# Reading an antibody interface on a head-tail adaptor protein

The starting design is an antibody Fv that meets its target, a head-tail adaptor protein (possibly just one domain of it), through loops from both chains. All structures here are computed, as is every verdict on whether binding rises, falls or holds; nothing is measured.

Target: MTALYGDTVTILRAGYLVDKYGNPTSQRDWANATRTPVSGVSVQPDVSTEATGDRGTITTGWRLFTPKGRDLDLLATDRVEFDGMALEVDGEIARYRVSGRVHHVEARLKRVTG

Starting design: VH: QVQLVQSGAEVKKPGSSVKVSCKASGGTFRLNVFSWVRQAPGQGLEWMGWINPLQGSTNYAQKFQGRVIITADESSNTAYMELNSLKSEDTAVYYCAKGLGRSGYGTVSFLPGGLAIWGQGTMVTVSS VL: DIVLTQTPLSLPVSLGDQASISCRSSQSLLTVYGVNYLHWYLQKPGQSPKLLIYKASNRYSGVPDRFSGSGSGTDFTLKISRVEAEDLGVYFCSQNLRSDSITFGAGTKLELK

Predicted complex (target, then binder):
Amino acid sequence: MTALYGDTVTILRAGYLVDKYGNPTSQRDWANATRTPVSGVSVQPDVSTEATGDRGTITTGWRLFTPKGRDLDLLATDRVEFDGMALEVDGEIARYRVSGRVHHVEARLKRVTG
Amino acid sequence: QVQLVQSGAEVKKPGSSVKVSCKASGGTFRLNVFSWVRQAPGQGLEWMGWINPLQGSTNYAQKFQGRVIITADESSNTAYMELNSLKSEDTAVYYCAKGLGRSGYGTVSFLPGGLAIWGQGTMVTVSS
Amino acid sequence: DIVLTQTPLSLPVSLGDQASISCRSSQSLLTVYGVNYLHWYLQKPGQSPKLLIYKASNRYSGVPDRFSGSGSGTDFTLKISRVEAEDLGVYFCSQNLRSDSITFGAGTKLELK
Repeated sequence: MTALYGDTVTILRAGYLVDKYGNPTSQRDWANATRTPVSGVSVQPDVSTEATGDRGTITTGWRLFTPKGRDLDLLATDRVEFDGMALEVDGEIARYRVSGRVHHVEARLKRVTG
Repeated sequence: QVQLVQSGAEVKKPGSSVKVSCKASGGTFRLNVFSWVRQAPGQGLEWMGWINPLQGSTNYAQKFQGRVIITADESSNTAYMELNSLKSEDTAVYYCAKGLGRSGYGTVSFLPGGLAIWGQGTMVTVSS
Repeated sequence: DIVLTQTPLSLPVSLGDQASISCRSSQSLLTVYGVNYLHWYLQKPGQSPKLLIYKASNRYSGVPDRFSGSGSGTDFTLKISRVEAEDLGVYFCSQNLRSDSITFGAGTKLELK
């Protein structure tokens, strides 16, 4: 594995909490989510180079990339655990294709709020 | 309360297969995740895999991948574990167990938060 | 695979003693949601294992309060405040941090001196 794709993430997939009668609620049970590690990916911060008084960068999100020929079992409703953070998918997951086959996957991620 | 009752002891020859059943009663079968765990005589516990009947999904321990098949029959509330190409090292008690938590509604998620309810075990002896 | 190392492997006791069993994990079992995916079981001779403690510190239904679990991350402890005859047997820790890899410790035999 090259340094470019040296990251490991954990894909979290949660079911819905159920009430005392066994009926689903609208809230997901993230503490008990299925946890699937995926290695050999790249997670890059989205940063602004615009200074805001301290001359530093501001991380606005992350981008997840798979290497050439790799698909990824990631849903827009999943969360991604990376570097001690819980991240959620921001928008659509881009599956790029060449000759009808998956070339790679890109996903935008943002911090879970709330 | 869920109860798990397993099929009886079996004696098998090397190279053959065994299929152990685990009948669940006292709960909603399809909302439970069932694991299979074995224990060789005088040894510790070894997880083999689980099945989520609601979603029809399985996961197998890497050691058993390609040799184990775990299935479920909702009409009979029974989970099955089939182990192929038996060797003498497969001599063990085979347990089914129900994990804590319940399968989610409308998702593939579940919680294996511990194996809360265990069957009585099924002795499988592999000898020539 | 995540390796769980239990110590001691054998723990001789007298009835009424305190007992303490350690489980050390090769990787942290603590998630970003504050959950430790570590569980404790007791297997009495000739019986199936029974769940005692789930998620490091939660007693399962019907488990006496003389059993307690503690620890986080990589180091976990099961304590029995006053050992009774019914507590004798083999104690296992187990982890399920990953949905596709569940492992057990080698066990600790709690036995009379």

Residues are numbered sequentially along each chain, without an antibody numbering scheme. In the light chain, CDR-L1 sets V32 and Y33 against a patch that includes target L12, W30, R79 and E81, while CDR-L3 runs alongside target R35 and P37. Heavy-chain CDR-H3 reaches target A14, P24 and N32. Each mutant is compared with the parent, meaning the best design up to that point.

## CDR-L3 and CDR-H3

Is the binder with light-chain R98->Y predicted to be weaker or stronger? Stronger. The arginine in CDR-L3 rests only against target P37, whereas the tyrosine also covers target T10 and R35. A flat ring probably suits this strand surface better, and it removes a positive charge from beside the target's arginine. This mutant becomes the parent.

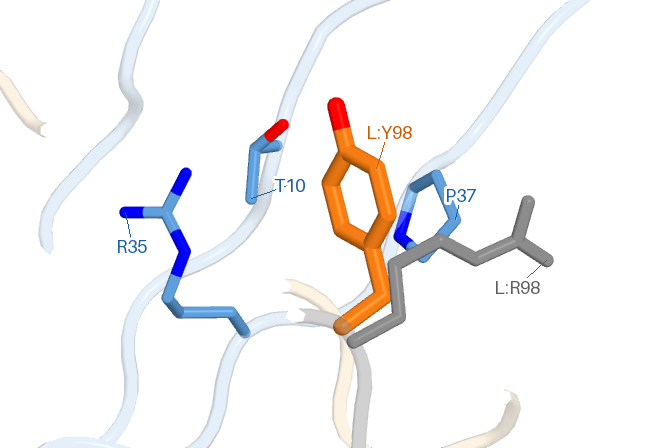
Light-chain R98->Y with target T10, R35 and P37, showing the old side chain in gray, the new one in orange and the target in blue. These views use one predicted model apiece and draw its polar contacts as dashes; the text goes by what most predictions agree on, which may be fewer bonds.

Does the heavy-chain Y105->D mutant retain less predicted affinity than the parent? No, about the same. The CDR-H3 tyrosine lies against target Y16 and P24, and the aspartate finds no lasting partner. The binder repositions and heavy-chain S109 meets target N32, which may offset the loss. The parent stays.

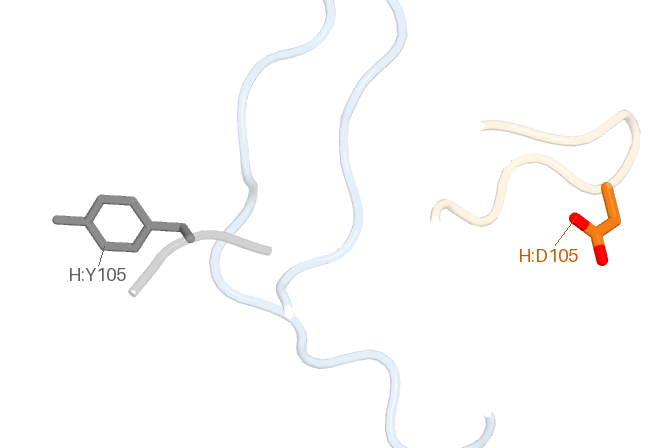
Heavy-chain Y105->D, with the old binder overlaid on the new pose and no target residue near enough to draw.

Is the modelled effect on affinity of heavy-chain V108->H with light-chain V35->M/S99->W positive, negative or null? Strongly negative, and the mutant cannot be placed reliably. In the parent both valines only graze the target, while light-chain S99 hydrogen-bonds to the backbone of target R35 through both its main chain and its hydroxyl. Tryptophan lacks that hydroxyl and may crowd the strand, but the blame cannot be assigned to one edit.

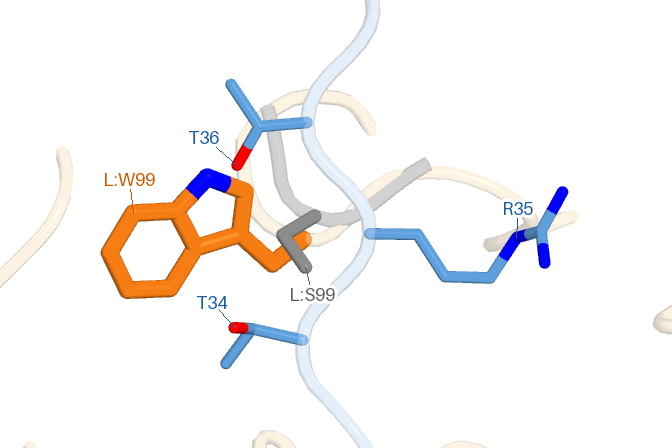
Light-chain S99->W with target T34, R35 and T36.

## The periphery and CDR-L1

Should we expect heavy-chain T28->K/G56->R with light-chain S101->T to improve, impair or maintain binding? It likely improves it. These positions, in CDR-H1, CDR-H2 and CDR-L3, make no persistent contact with the target before or after. Elsewhere, light-chain Y33 picks up target A31. Added positive charge or altered loop shape could matter, but the contacts do not explain the gain or single out an edit. All three carry forward.

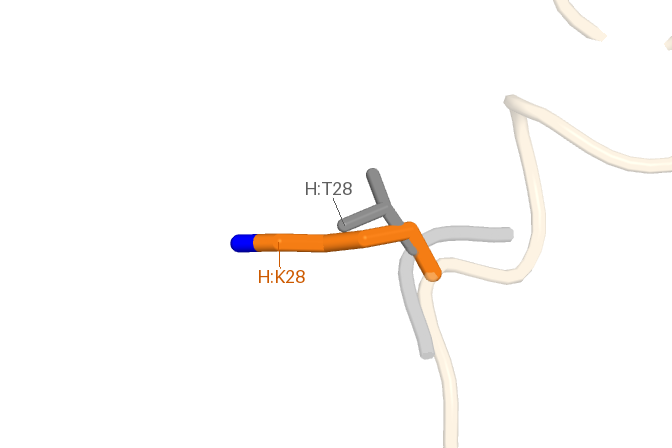
Heavy-chain T28->K, with no target residue close enough to show.

Does light-chain Y37->W make for a weaker or stronger binder in the model? Stronger. The CDR-L1 tyrosine hydrogen-bonds to the backbone of target A31 and leans on target R35. Tryptophan gives up both and settles against target N32, while heavy-chain F110 gains contact with target T34. The broader ring seems to improve the fit along this loop enough to outweigh a lost hydrogen bond. The edit joins the parent.

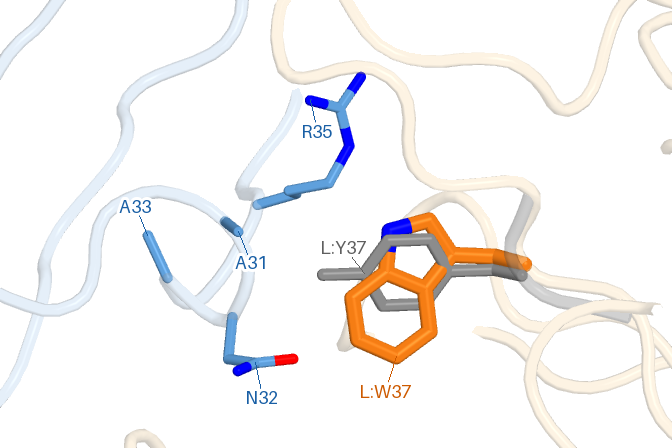
Light-chain Y37->W with target A31, N32, A33 and R35.

## CDR-H3 and CDR-L1 along the target's loops

Is the heavy-chain G106->K mutant predicted to hold less affinity than the parent? No, it holds about as much. Glycine and lysine both merely brush target Y16, so this part of CDR-H3 appears to have room for a long side chain without offering it a useful partner. The edit is not kept.

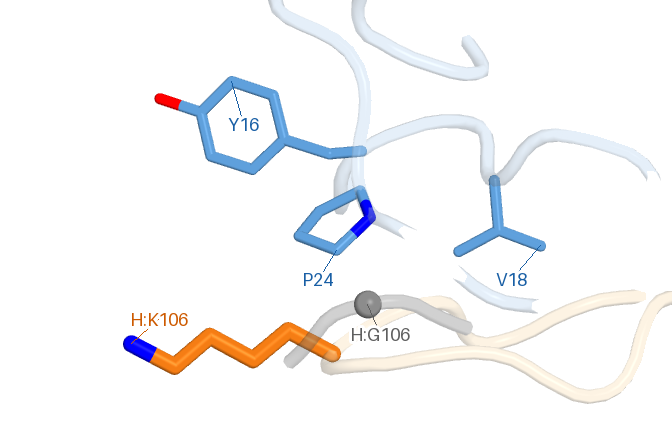
Heavy-chain G106->K with target Y16, V18 and P24.

What is the computed effect on affinity of heavy-chain G106->S with light-chain V32->A/Y33->H: positive, negative or null? Sharply negative, with no dependable arrangement of the complex. In the parent, light-chain V32 nestles against target E81, G84, M85 and A86. Light-chain Y33 covers target L12, W30 and A31 and hydrogen-bonds to target R79. Shrinking both plausibly leaves this patch underfilled. They are likelier culprits than the serine, given that lysine is tolerated there, though none is tested alone.

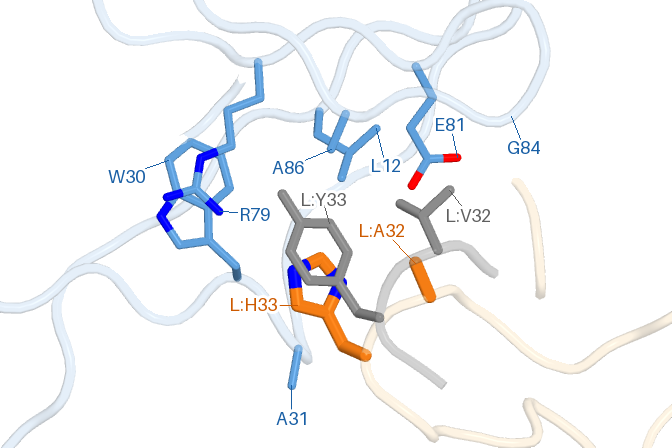
Light-chain V32->A/Y33->H with target L12, W30, A31, R79, E81, G84 and A86.

Is heavy-chain T107->D expected to improve, impair or maintain binding? It likely impairs it severely. The threonine only skims target G15, Y16 and V18, and the aspartate holds no contact, but the whole binder moves. Heavy-chain V33 and W50 arrive at target P37, with W50 also reaching target V38. Meanwhile light-chain T31 loses target R35, and light-chain V32 loses target E81 and G84. A carboxylate may be unwelcome beside this largely nonpolar stretch, and the new contacts apparently cannot replace the old.

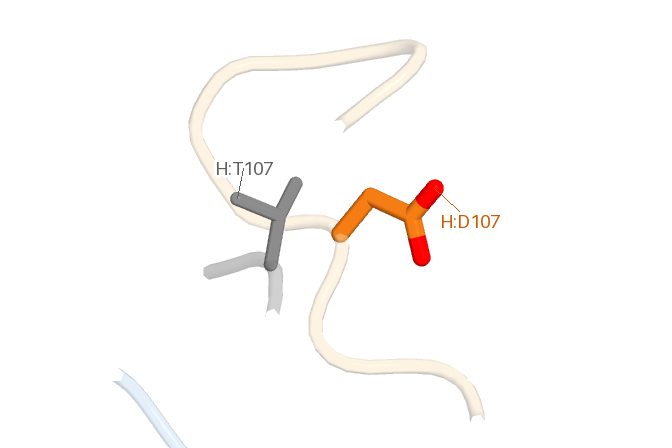
Heavy-chain T107->D, with the old binder superimposed on the new pose and no target residue within drawing range.

## CDR-L3 beside the target's strand

Weaker or stronger: what is the prediction for light-chain S99->G? Weaker. Glycine keeps the main-chain hydrogen bond with target R35, but loses the serine's side-chain bond to that backbone and its contact with target T34. The small hydroxyl seems to help fasten the loop to the strand, and glycine's flexibility may add to the cost.

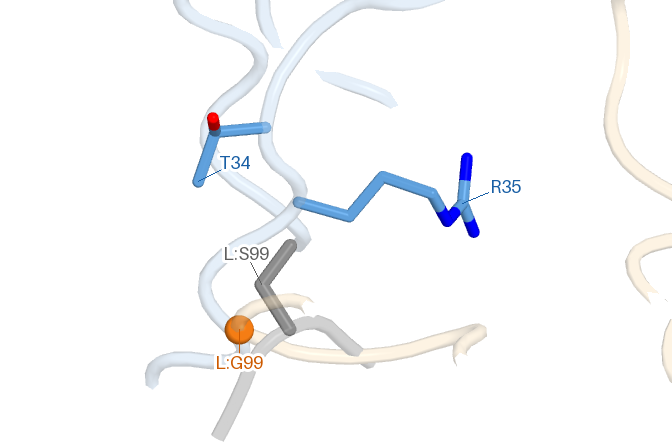
Light-chain S99->G with target T34 and R35.

Does light-chain L97->Y/Y98->R/D100->L leave less predicted affinity than the parent has? Yes, far less, and no convincing bound structure emerges. In the parent, light-chain L97 hydrogen-bonds through its backbone to target R35, and light-chain D100 just reaches target P37. Restoring arginine at light-chain 98 undoes the earlier gain, but the starting design docks with that arginine, so the other edits or the combination probably contribute.

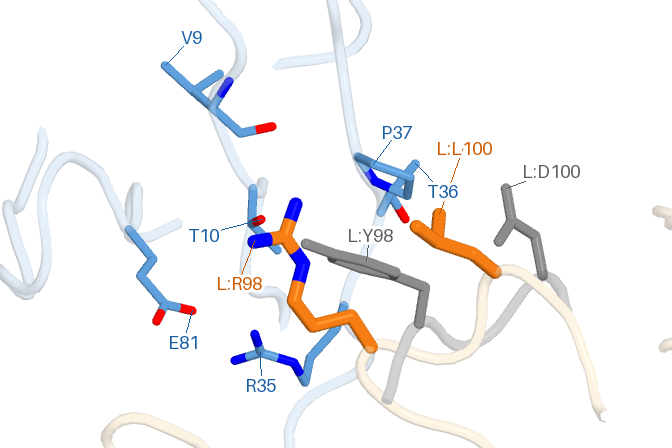
Light-chain Y98->R/D100->L, laid onto the earlier design's pose, with target V9, T10, R35, T36, P37 and E81.

## Side chains across CDR-H3, CDR-L3 and CDR-L1

Is the predicted effect of heavy-chain T107->M on affinity positive, negative or null? Essentially null. Methionine trades the threonine's glancing contacts for a firmer one with target R13, while heavy-chain F110 loses target T34. Since a longer, neutral side chain is accepted, the trouble with aspartate looks more like charge than size. The parent is unchanged.

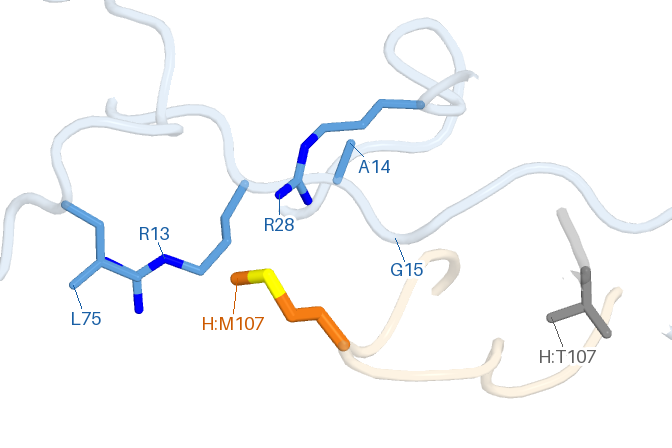
Heavy-chain T107->M, with the old binder overlaid on the new pose, near target R13, A14, G15, R28 and L75.

Would light-chain D100->M be expected to improve, impair or maintain binding? It likely maintains it. The aspartate is only just in reach of target P37, and methionine makes no consistent contact. Neither the charge nor extra nonpolar surface seems to count here, and aspartate stays.

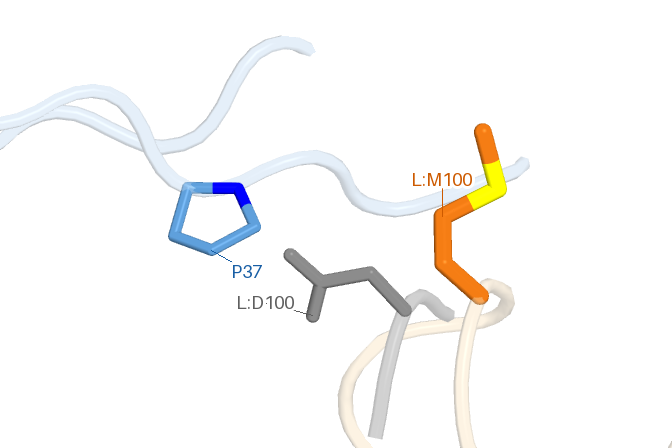
Light-chain D100->M with target P37.

Does the binder with light-chain V32->W come out weaker or stronger in the prediction? Much weaker, with no trustworthy placement on the target. Valine fits against target E81 and the stretch from G84 to A86, and the bulky indole probably cannot enter that space without pushing CDR-L1 away. The edit that helps at light-chain 37 does not transfer to this site.

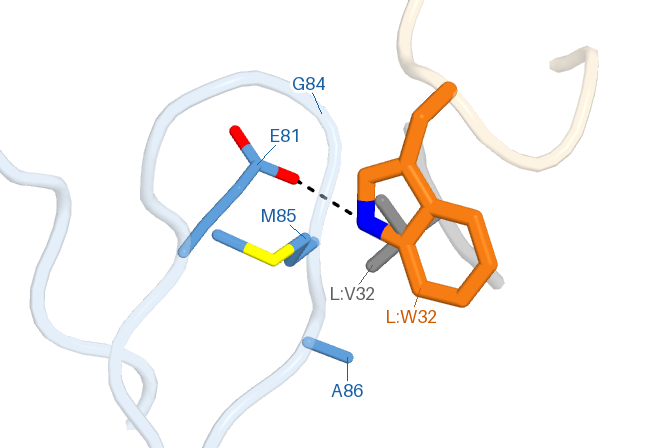
Light-chain V32->W with target E81, G84, M85 and A86.

Is the light-chain Y33->E mutant computed to retain less affinity than the parent? Yes, much less. Glutamate forms a salt bridge with target R35, but sits close to the like charge of target E81. It also gives up the tyrosine's contacts with target L12, W30 and A31 and the hydrogen bond to target R79, and heavy-chain F110 loses target T34. A salt bridge is apparently poor compensation for a ring that covers nonpolar surface and offers a hydroxyl too.

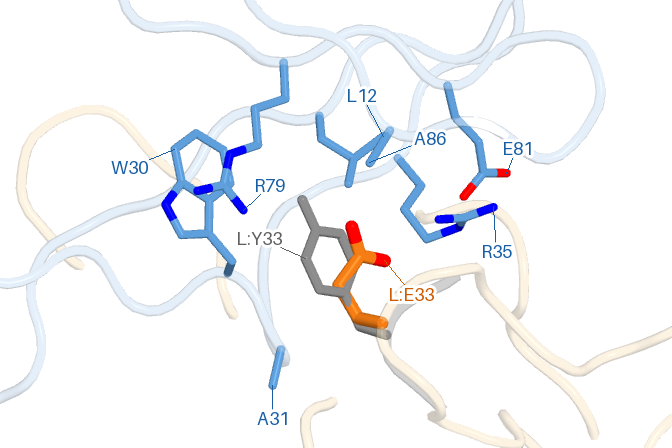
Light-chain Y33->E with target L12, W30, A31, R35, R79, E81 and A86.

Does heavy-chain L111->I have a positive, negative or null effect on modelled affinity? About null. Leucine lies against target N32, and isoleucine, which branches nearer the backbone, touches it more faintly. The exact shape of this CDR-H3 contact seems unimportant, and the parent keeps leucine.

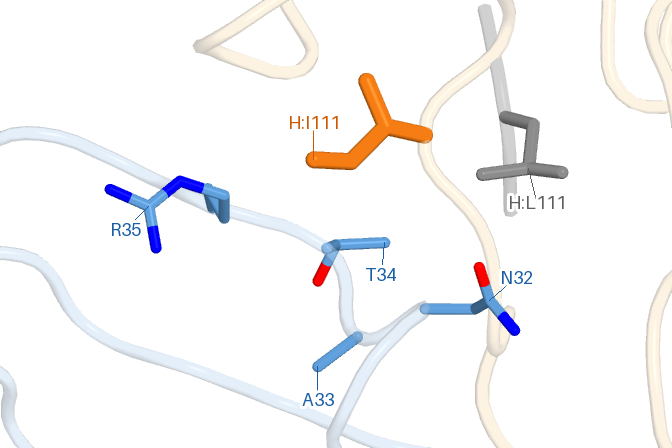
Heavy-chain L111->I with target N32, A33, T34 and R35.

Is heavy-chain T107->P/S109->A with light-chain Y33->H predicted to improve, impair or maintain binding? It likely impairs it heavily, and how the mutant would sit is unresolved. Alanine cannot reproduce the hydrogen bond from heavy-chain S109 to the backbone of target D29, proline may bend CDR-H3, and histidine has less reach than tyrosine. Every mutant that replaces light-chain Y33 fares badly, which makes it a suspect, but these edits cannot be separated.

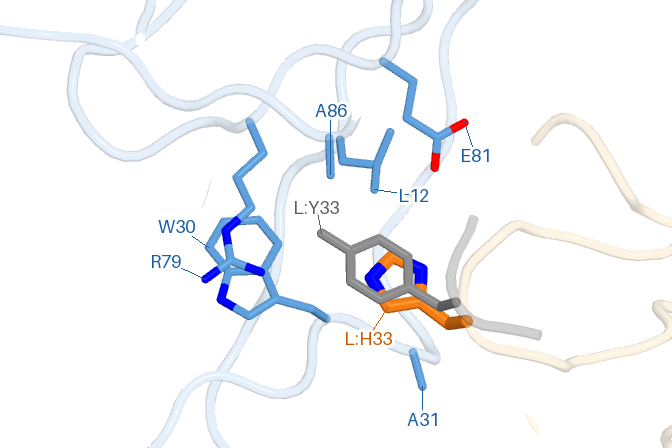
Light-chain Y33->H with target L12, W30, A31, R79, E81 and A86.

With light-chain D100->E, is predicted binding weaker or stronger? Neither. The longer acid brushes target R35 and T36 as well as P37, but forms no salt bridge. As with methionine, the position looks peripheral, and the edit is left behind.

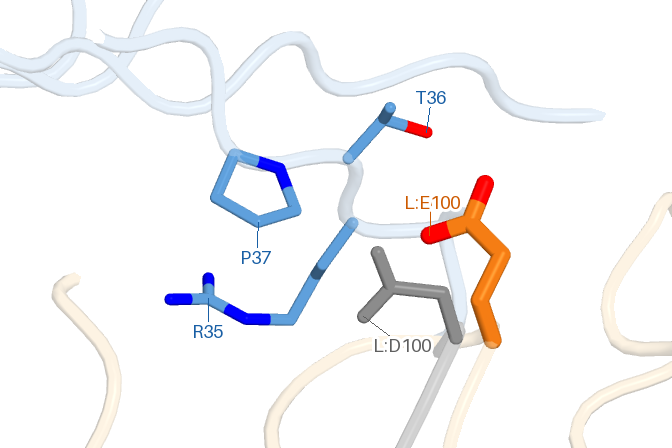
Light-chain D100->E with target R35, T36 and P37.

## What the target wants

The best design combines heavy-chain T28->K/G56->R with light-chain Y37->W/R98->Y/S101->T. It is predicted to bind far better than the start, although its modelled interface is only moderately certain.

Final design: VH: QVQLVQSGAEVKKPGSSVKVSCKASGGKFRLNVFSWVRQAPGQGLEWMGWINPLQRSTNYAQKFQGRVIITADESSNTAYMELNSLKSEDTAVYYCAKGLGRSGYGTVSFLPGGLAIWGQGTMVTVSS VL: DIVLTQTPLSLPVSLGDQASISCRSSQSLLTVYGVNWLHWYLQKPGQSPKLLIYKASNRYSGVPDRFSGSGSGTDFTLKISRVEAEDLGVYFCSQNLYSDTITFGAGTKLELK

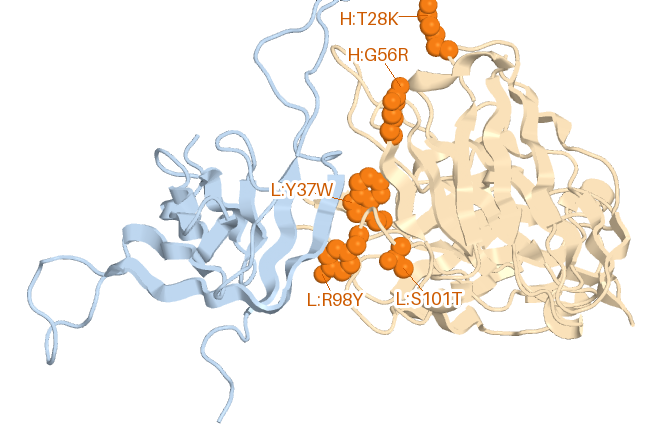
The whole final complex, with the target in pale blue, the binder in pale orange and side chains that differ from the start as orange spheres.

The predictions favor an interface carried mainly by the light chain. CDR-L1 wants a compact nonpolar residue at 32 against target G84 to A86, tyrosine at 33 between target L12, W30 and R79, and tryptophan at 37 beside target N32. CDR-L3 wants an aromatic ring at 98 across target T10, R35 and P37, flanked by hydrogen bonds to target R35 from the backbone of 97 and from a serine at 99.

Heavy-chain S109, F110 and L111 lend support along the target's D29 to T34 stretch. Heavy-chain 105, 106 and 111 and light-chain 100 accept the single edits tried, without predicted gain. The edits outside the contact surface are favored only as a group.

The predictions argue against bulk at light-chain 32, glycine at light-chain 99, and an acid at light-chain 33 or heavy-chain 107.